Shaping a nanobody to a helical face of a DUF1476 protein

A largely helical surface that mixes acidic, basic and nonpolar side chains poses a problem of balance: a binder has to cover exposed hydrocarbon without stripping water from charges it cannot pair. Such a site was examined here on a DUF1476 domain-containing protein from Rhodospirillaceae. All structures and outcomes were computed predictions, and none was tested by experiment.

Target sequence: MSNVFDDRKKAFEAKYQHDEEQRFRLVSHRNHLFGLWAAEALGLTGADAETYARGVVEVELTARGEDAVIGRVLGDLAARGIDIGEGRLRIKLEKCQGQAEARERAHPREPF

Starting nanobody: EVQLVESGGGLVQPGGSLRLSCAASGRTSSIEVMAWFRQAPGQEREFVAGILVKFGANLYADSVRGRFTNSRDNSKNTLYLQMNSLRAEDTAVYYCAASRTFTILGIRRASSYDYWGQGTLVTVSS

The predicted pose of the binder on its target:
Amino acid sequence: MSNVFDDRKKAFEAKYQHDEEQRFRLVSHRNHLFGLWAAEALGLTGADAETYARGVVEVELTARGEDAVIGRVLGDLAARGIDIGEGRLRIKLEKCQGQAEARERAHPREPF
Amino acid sequence: EVQLVESGGGLVQPGGSLRLSCAASGRTSSIEVMAWFRQAPGQEREFVAGILVKFGANLYADSVRGRFTNSRDNSKNTLYLQMNSLRAEDTAVYYCAASRTFTILGIRRASSYDYWGQGTLVTVSS
């Protein structure tokens, strides 16, 4: 069963799986931060803000990506007459990405 | 290790409701995602609902969206599935599952889950 080529393939696949899991953990954290910021822009506070942010995270779980997350928030802002366009939302999402990355570095998960 | 124990299954008429519980014990602090799967006779396990533990964010299979509600009580380490408007096709053994990791597509895949309960039978029949 095991040989040099099989061992290299297994190692590559394990690293790729680990990297994908870390990426999705970061994306979920990023979307939660982005949702909290958007909730504030929408005038939501406390439990209502948390509920909104949870909904933003849930958008990504349907495997729709950044465009779906941006579209949801853009639509909600537009419905409230809040003039924050797609370009500014993408910049904010990028900042939330950086915040999520910094947070994960400060609180690394324990290994298996 | 993590142990999962399901309860709340039973016989119910179409249109009825049941609430399933999944009690988690052991080293639960590292669990990132919990989910419900179901398996009807002769079928593979089918994703029903999942939850990201940290954020409480839920994902539902299209066949149950609007009828089933997934929720978690952090203080009791218990996942609940409220099943309303039950139909004959919901008849299955329902399994609770948990994983220490996830990918967005992997939430729906049984092979992504490390821990499983023994299941609880739900029968919807008149």
């Amino acid at each position: 069963m095991s040989n040099v080529f099989d061992d290299r393939k297994k190692a590559f696949e394990a690293k790729y799986q680990h990297d994908e899991e870390q990426r999705f953990r970061l994306v979920s954290h990023r979307n939660h931060l982005f949702g909290l910021w958007a909730a504030e822009a929408l005038g939501l506070t406390g439990a209502d803000a948390e509920t909104y942010a949870r909904g933003v995270v849930e958008v990504e779980l349907t495997a729709r990506g950044e465009d779906a997350v941006i579209g949801r928030v853009l639509g909600d802002l537009a419905a409230r007459g809040i003039d924050i366009g797609e370009g500014r939302l993408r910049i904010k999402l990028e900042k939330c990405q950086g915040q999520a990355e910094a947070r994960e570095r400060a609180h690394p998960r324990e290994p298996f | 290790e993590v142990q999962l124990v399901e309860s709340g299954g039973g016989l119910v008429q179409p249109g009825g409701s049941l609430r399933l519980s999944c009690a988690a014990s052991g080293r639960t602090s590292s669990i990132e995602v919990m989910a419900w799967f179901r398996q009807a006779p002769g079928q593979e396990r089918e994703f029903v609902a999942g939850i990201l533990v940290k954020f409480g964010a839920n994902l539902y299979a299209d066949s149950v969206r609007g009828r089933f509600t997934n929720s978690r009580d952090n203080s009791k380490n218990t996942l609940y599935l409220q099943m309303n408007s039950l139909r004959a096709e919901d008849t299955a053994v329902y399994y609770c599952a948990a994983s220490r990791t996830f990918t967005i597509l992997g939430i729906r895949r049984a092979s992504s889950y490390d821990y499983w309960g023994q299941g609880t039978l739900v029968t919807v029949s008149s």

Residues were numbered sequentially along each chain, not by an antibody scheme. Each trial was built on, and compared with, the best design so far, called the template.

The first trial put histidine in place of Leu52, in the binder's CDR2 loop, and gave a predicted loss. Leucine had rested against target Leu61, whereas histidine met target Phe24 in a shifted pose, and the salt bridge from binder Glu32 to target Arg109 disappeared. The polar ring probably suited these nonpolar neighbours less well.

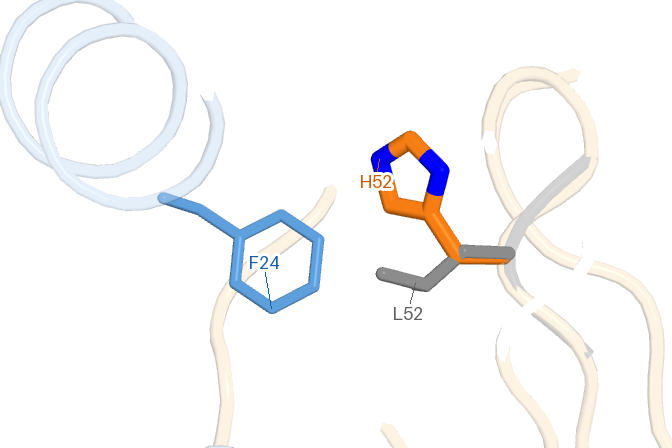
Histidine in place of Leu52 near target Phe24, with the old binder laid onto the new pose (old side chain gray, new orange, target blue). The close-ups each come from a single predicted structure, whose polar contacts are dashed; the text follows the consensus of the predictions, so the two can differ.

Tyrosine in place of Ile104, in CDR3, was computed to be favorable and entered the template. Isoleucine had touched target Phe24, Glu60 and Leu61. Tyrosine exchanged the Glu60 contact for target Arg64 and hydrogen-bonded to the backbone of target Thr62, suggesting room for a larger side chain spanning nonpolar and polar surface.

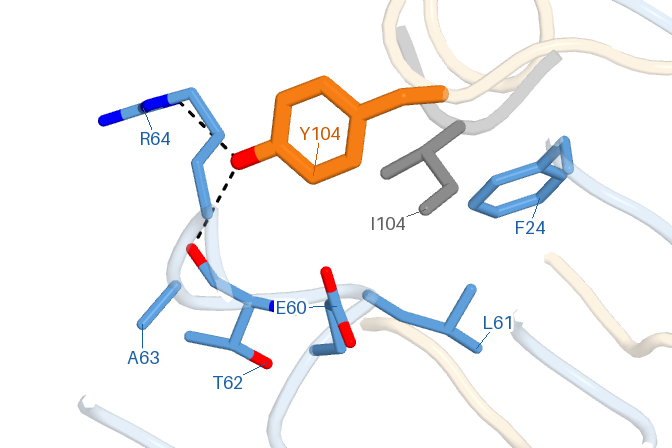
Tyrosine in place of Ile104, with target Phe24 and Glu60 through Arg64.

Next came tyrosine in place of Phe55 (CDR2) with leucine in place of Phe102 (CDR3), a predicted gain, and both were kept. Tyr55 retained target Ser28, His29 and His32 and added a hydrogen bond to the His29 backbone. Leu102 gave up target Arg25 but stayed on Phe24, which binder Leu52 and Ile107 now also reached. Either change could have been responsible.

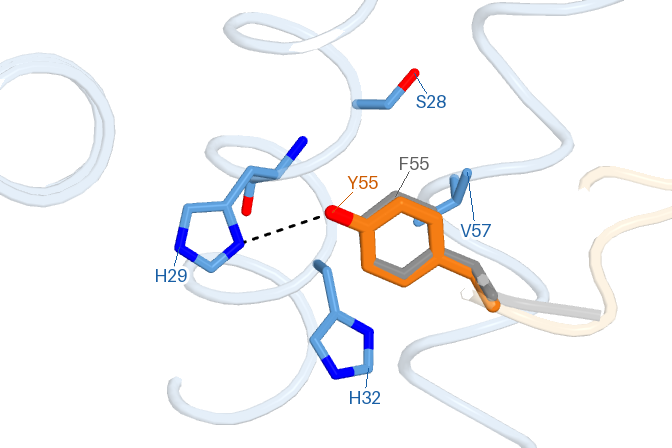
Tyrosine in place of Phe55, with target Ser28, His29, His32 and Val57.

Asparagine in place of Ala57 (CDR2), together with isoleucine in place of Tyr104, produced a large predicted loss. Ala57 had lain against target Val57 and Glu58, and Tyr104 had bonded to the target backbone at Thr62 and Arg64, but the variant could not be placed reliably. Since the starting design had accommodated Ile104, crowding by asparagine seemed the likelier main cause.

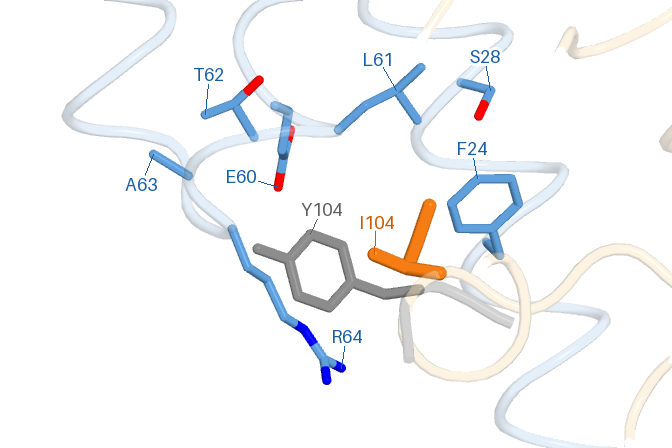
Isoleucine in place of Tyr104, laid onto the earlier pose, with target Phe24, Ser28 and Glu60 through Arg64.

With arginine in place of Asn58 (CDR2) and isoleucine in place of Leu102, the prediction was essentially unchanged, and the template stood. Binder Arg58 kept the backbone hydrogen bond to target Glu58 and added a salt bridge to it, but also approached the positive target Arg54. Ile102 remained on target Phe24, while binder Tyr55 lost its hydrogen bonds. The benefits and costs may have cancelled.

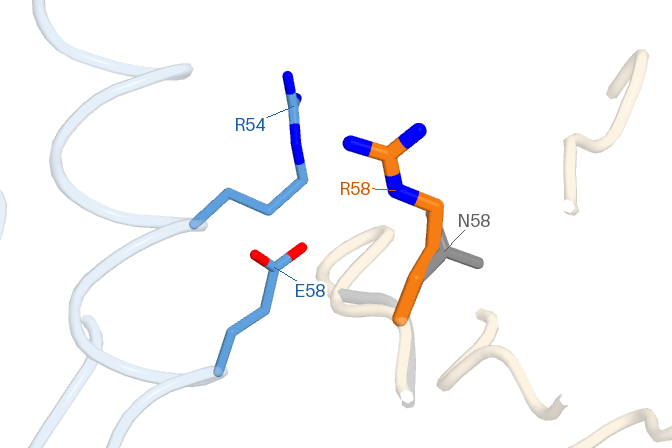
Arginine in place of Asn58, with target Arg54 and Glu58.

Asparagine in place of Ala57, now with histidine in place of Leu102, was computed to be strongly unfavorable. No dependable pose showed what became of their contacts with target Val57, Glu58 and Phe24. The recurrence pointed to asparagine, although it was never tried alone and histidine may have contributed.

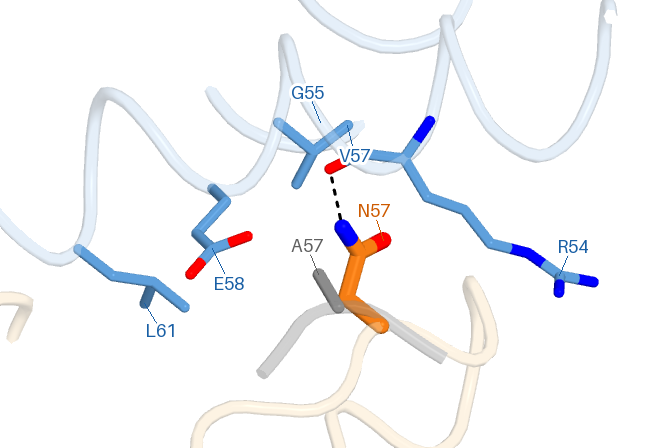
Asparagine in place of Ala57, with target Arg54, Gly55, Val57, Glu58 and Leu61.

A predicted loss followed from asparagine in place of Thr103 and alanine in place of Tyr104, both in CDR3. Threonine had sat against target Glu20 and Glu21, which asparagine only grazed. Alanine kept target Phe24 but gave up Leu61, Arg64 and the backbone hydrogen bonds. Thinner packing at either position could explain the result.

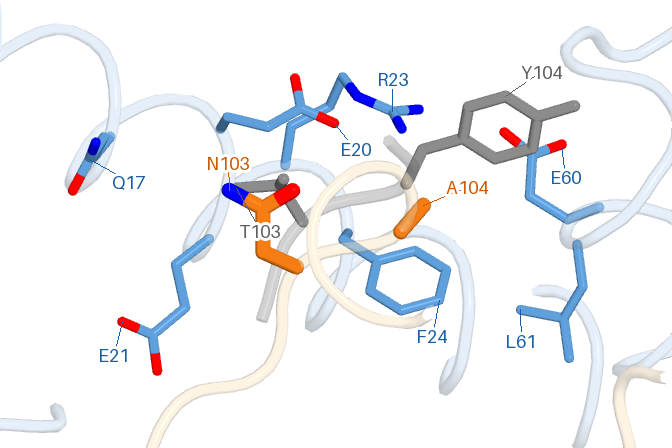
Asparagine in place of Thr103 and alanine in place of Tyr104, with target Glu20, Glu21, Phe24 and Leu61.

Aspartate in place of Thr103, with phenylalanine in place of Tyr104, was computed to be unfavorable. Phenylalanine preserved the ring's contacts with target Phe24, Leu61 and Arg64, though not the hydrogen bonds. Aspartate lost target Glu21 and lay against Glu20, where repulsion between carboxylates was a plausible cost.

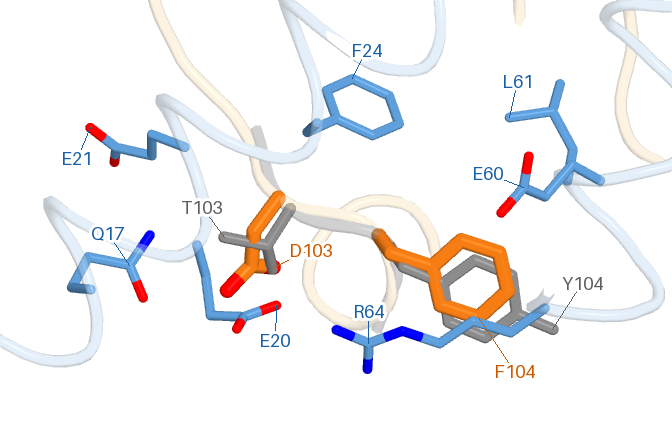
Aspartate in place of Thr103 and phenylalanine in place of Tyr104, with target Glu20, Glu21, Phe24, Leu61 and Arg64.

Combining isoleucine in place of Leu102 with lysine in place of Thr103 brought a large predicted loss. Ile102 still met target Phe24, but lysine, despite its complementary charge, left target Glu20 and merely brushed Gln17 and Glu21. Binder Tyr104 moved from target Phe24, Leu61 and Arg64 to Glu20. Because Ile102 had appeared in a neutral trial, the long lysine was the more probable disturbance.

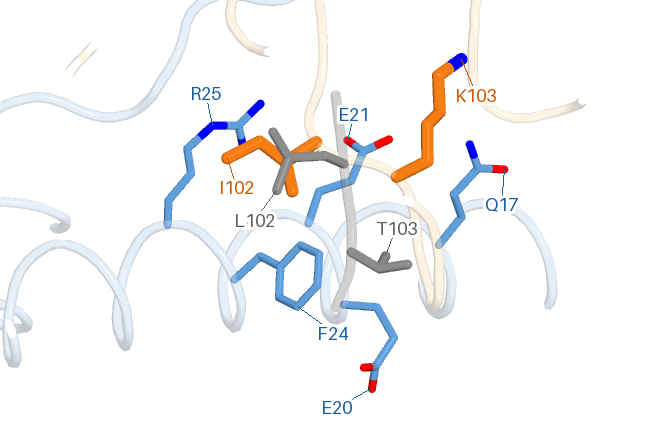
Isoleucine in place of Leu102 and lysine in place of Thr103, with target Gln17, Glu20, Glu21 and Phe24.

Serine in place of Leu59 (CDR2) and valine in place of Ile107 (CDR3) were together computed to be markedly unfavorable. Serine still touched target Leu61, but valine scarcely reached target Phe24. Target Leu61 also lost its contact with binder Tyr104 and its backbone hydrogen bond from binder Arg108. Shortening these side chains apparently loosened the nonpolar centre of the interface.

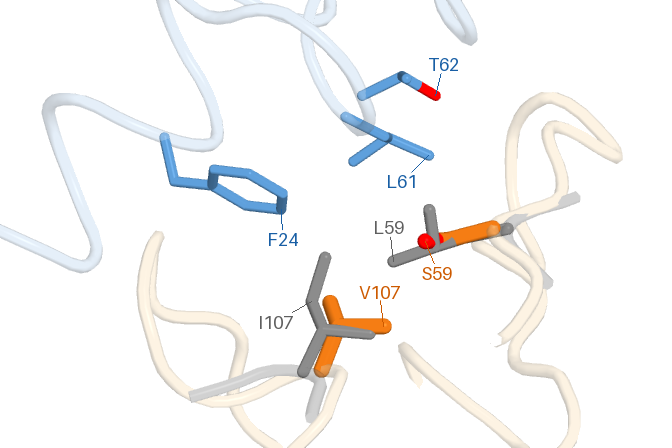
Serine in place of Leu59 and valine in place of Ile107, with target Phe24, Leu61 and Thr62.

Leucine in place of Tyr55, tried alone, gave a predicted loss. It held target Ser28 and His32 but neither touched nor bonded to His29, and binder Glu32 lost its salt bridge to target Arg109. New contacts elsewhere did not compensate, suggesting that this histidine-lined patch preferred an aromatic ring.

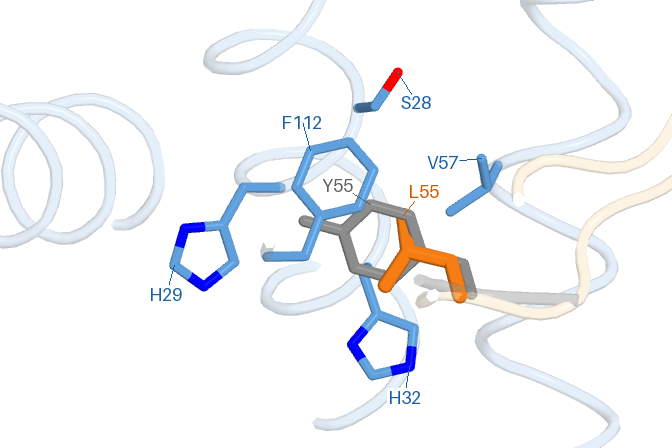
Leucine in place of Tyr55, with target Ser28, His29, His32, Val57 and Phe112.

Tyrosine in place of Thr101 and methionine in place of Leu102, both in CDR3, yielded a predicted gain and formed the new template. Tyr101 lay against target Glu21 without threonine's hydrogen bond, and Met102 stayed on target Phe24. Elsewhere, binder Val33 reached target Phe24, binder Tyr104 bonded to target Ser28, and binder Tyr55 traded its backbone bond to target Arg54 for contact with Val57. The benefit may have come from this wider resettling, and neither change could be credited alone.

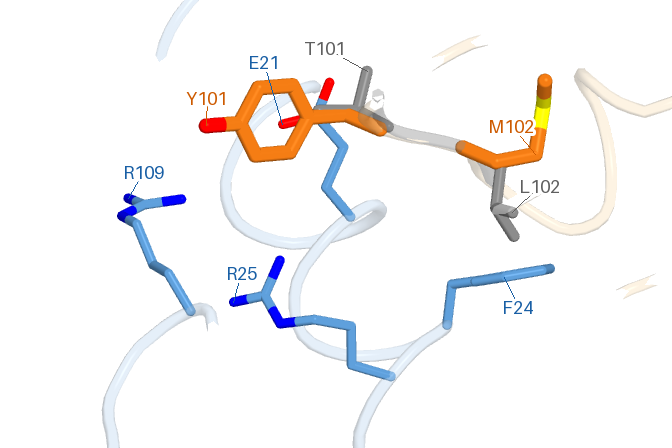
Tyrosine in place of Thr101 and methionine in place of Leu102, with target Glu21, Phe24, Arg25 and Arg109.

Tryptophan in place of Tyr101, with phenylalanine in place of Tyr104, was computed to be neutral and was not adopted. Tryptophan kept target Glu21 and added Arg109. Phenylalanine retained most of the packing, exchanging target Arg64 for Arg23, but lost the bonds to Ser28. Either the hydroxyl mattered little or tryptophan offset its removal.

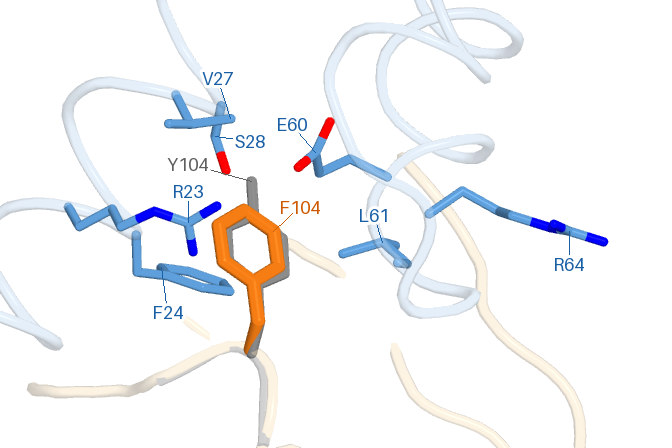
Phenylalanine in place of Tyr104, with target Arg23, Phe24, Val27, Ser28 and Leu61.

Arginine in place of binder Lys54 (CDR2) made no appreciable predicted difference, so lysine stayed. Lysine had had no consistent partner, while arginine came near the like-charged target Arg103. Binder Tyr55 gained hydrogen bonds to target His29 and Arg54, perhaps balancing that repulsion.

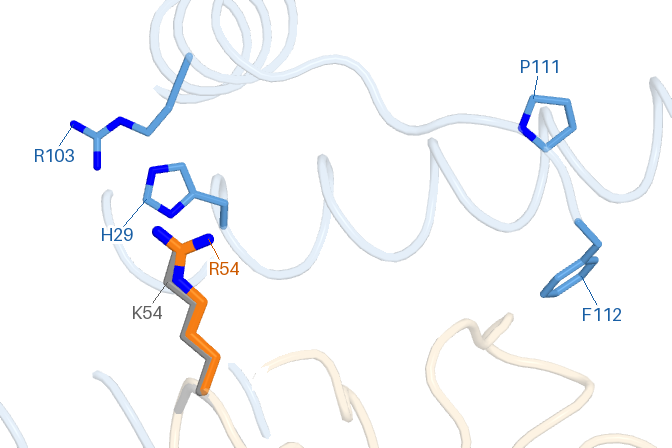
Arginine in place of Lys54, with target His29, Arg103, Pro111 and Phe112.

For arginine in place of Leu105 (CDR3), the prediction stayed level and the template was retained. Packing against target Arg64 gave way to a close approach of positive charges. New contacts from binder Glu32 to target Arg109, and from binder Tyr101 to the backbone of target Glu110, may have compensated.

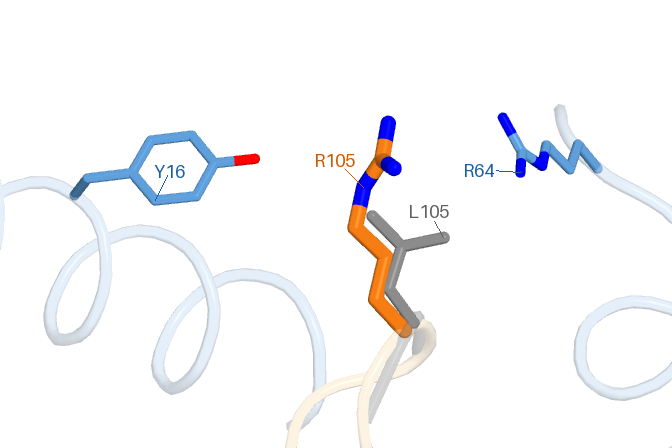
Arginine in place of Leu105, with target Tyr16 and Arg64.

Isoleucine in place of Leu59 brought neither a predicted gain nor a loss and was set aside. It kept target Leu61 and added Thr62, consistent with either branched hydrocarbon serving there.

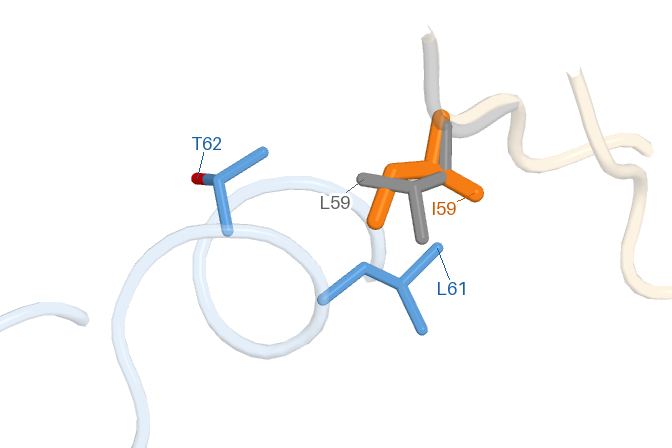
Isoleucine in place of Leu59, with target Leu61 and Thr62.

The best design therefore carried Tyr55, Tyr101, Met102 and Tyr104. It represented a large predicted gain over the start, with a confidently modelled interface.

Final nanobody: EVQLVESGGGLVQPGGSLRLSCAASGRTSSIEVMAWFRQAPGQEREFVAGILVKYGANLYADSVRGRFTNSRDNSKNTLYLQMNSLRAEDTAVYYCAASRYMTYLGIRRASSYDYWGQGTLVTVSS

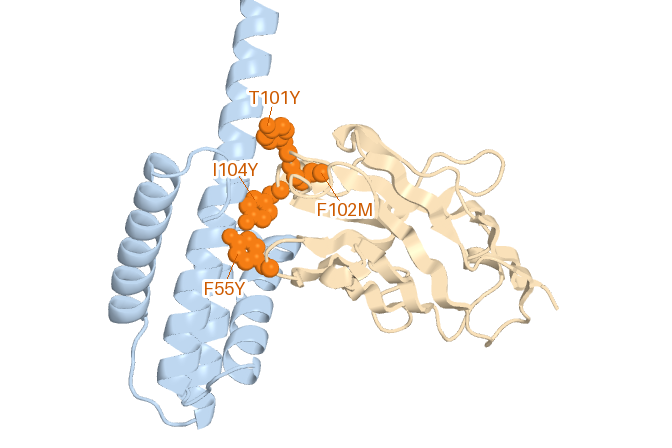
The whole final complex, with the target pale blue, the binder pale orange and side chains differing from the start as orange spheres.

Overall, the predictions favored a nonpolar cover over target Phe24 and Leu61, supplied by binder Val33, Leu52, Leu59, Met102 and Ile107, with an aromatic ring at binder position 104. They favored another ring, tyrosine at binder position 55, against target Ser28, His29 and His32, and accommodated a large aromatic at binder position 101. Hydrogen bonds from the backbone of binder Asn58 to target Glu58, and from binder Arg108 to the backbone of target Leu61, completed the arrangement.

On the less certain evidence of paired changes, the predictions also favored keeping the binder's small Ala57 and its compact, uncharged Thr103, and disfavored shrinking positions 59 and 107 together or removing the ring at 104. Single changes argued against histidine at binder position 52 and leucine at 55. Arginines introduced near the target's own arginines offered no predicted advantage.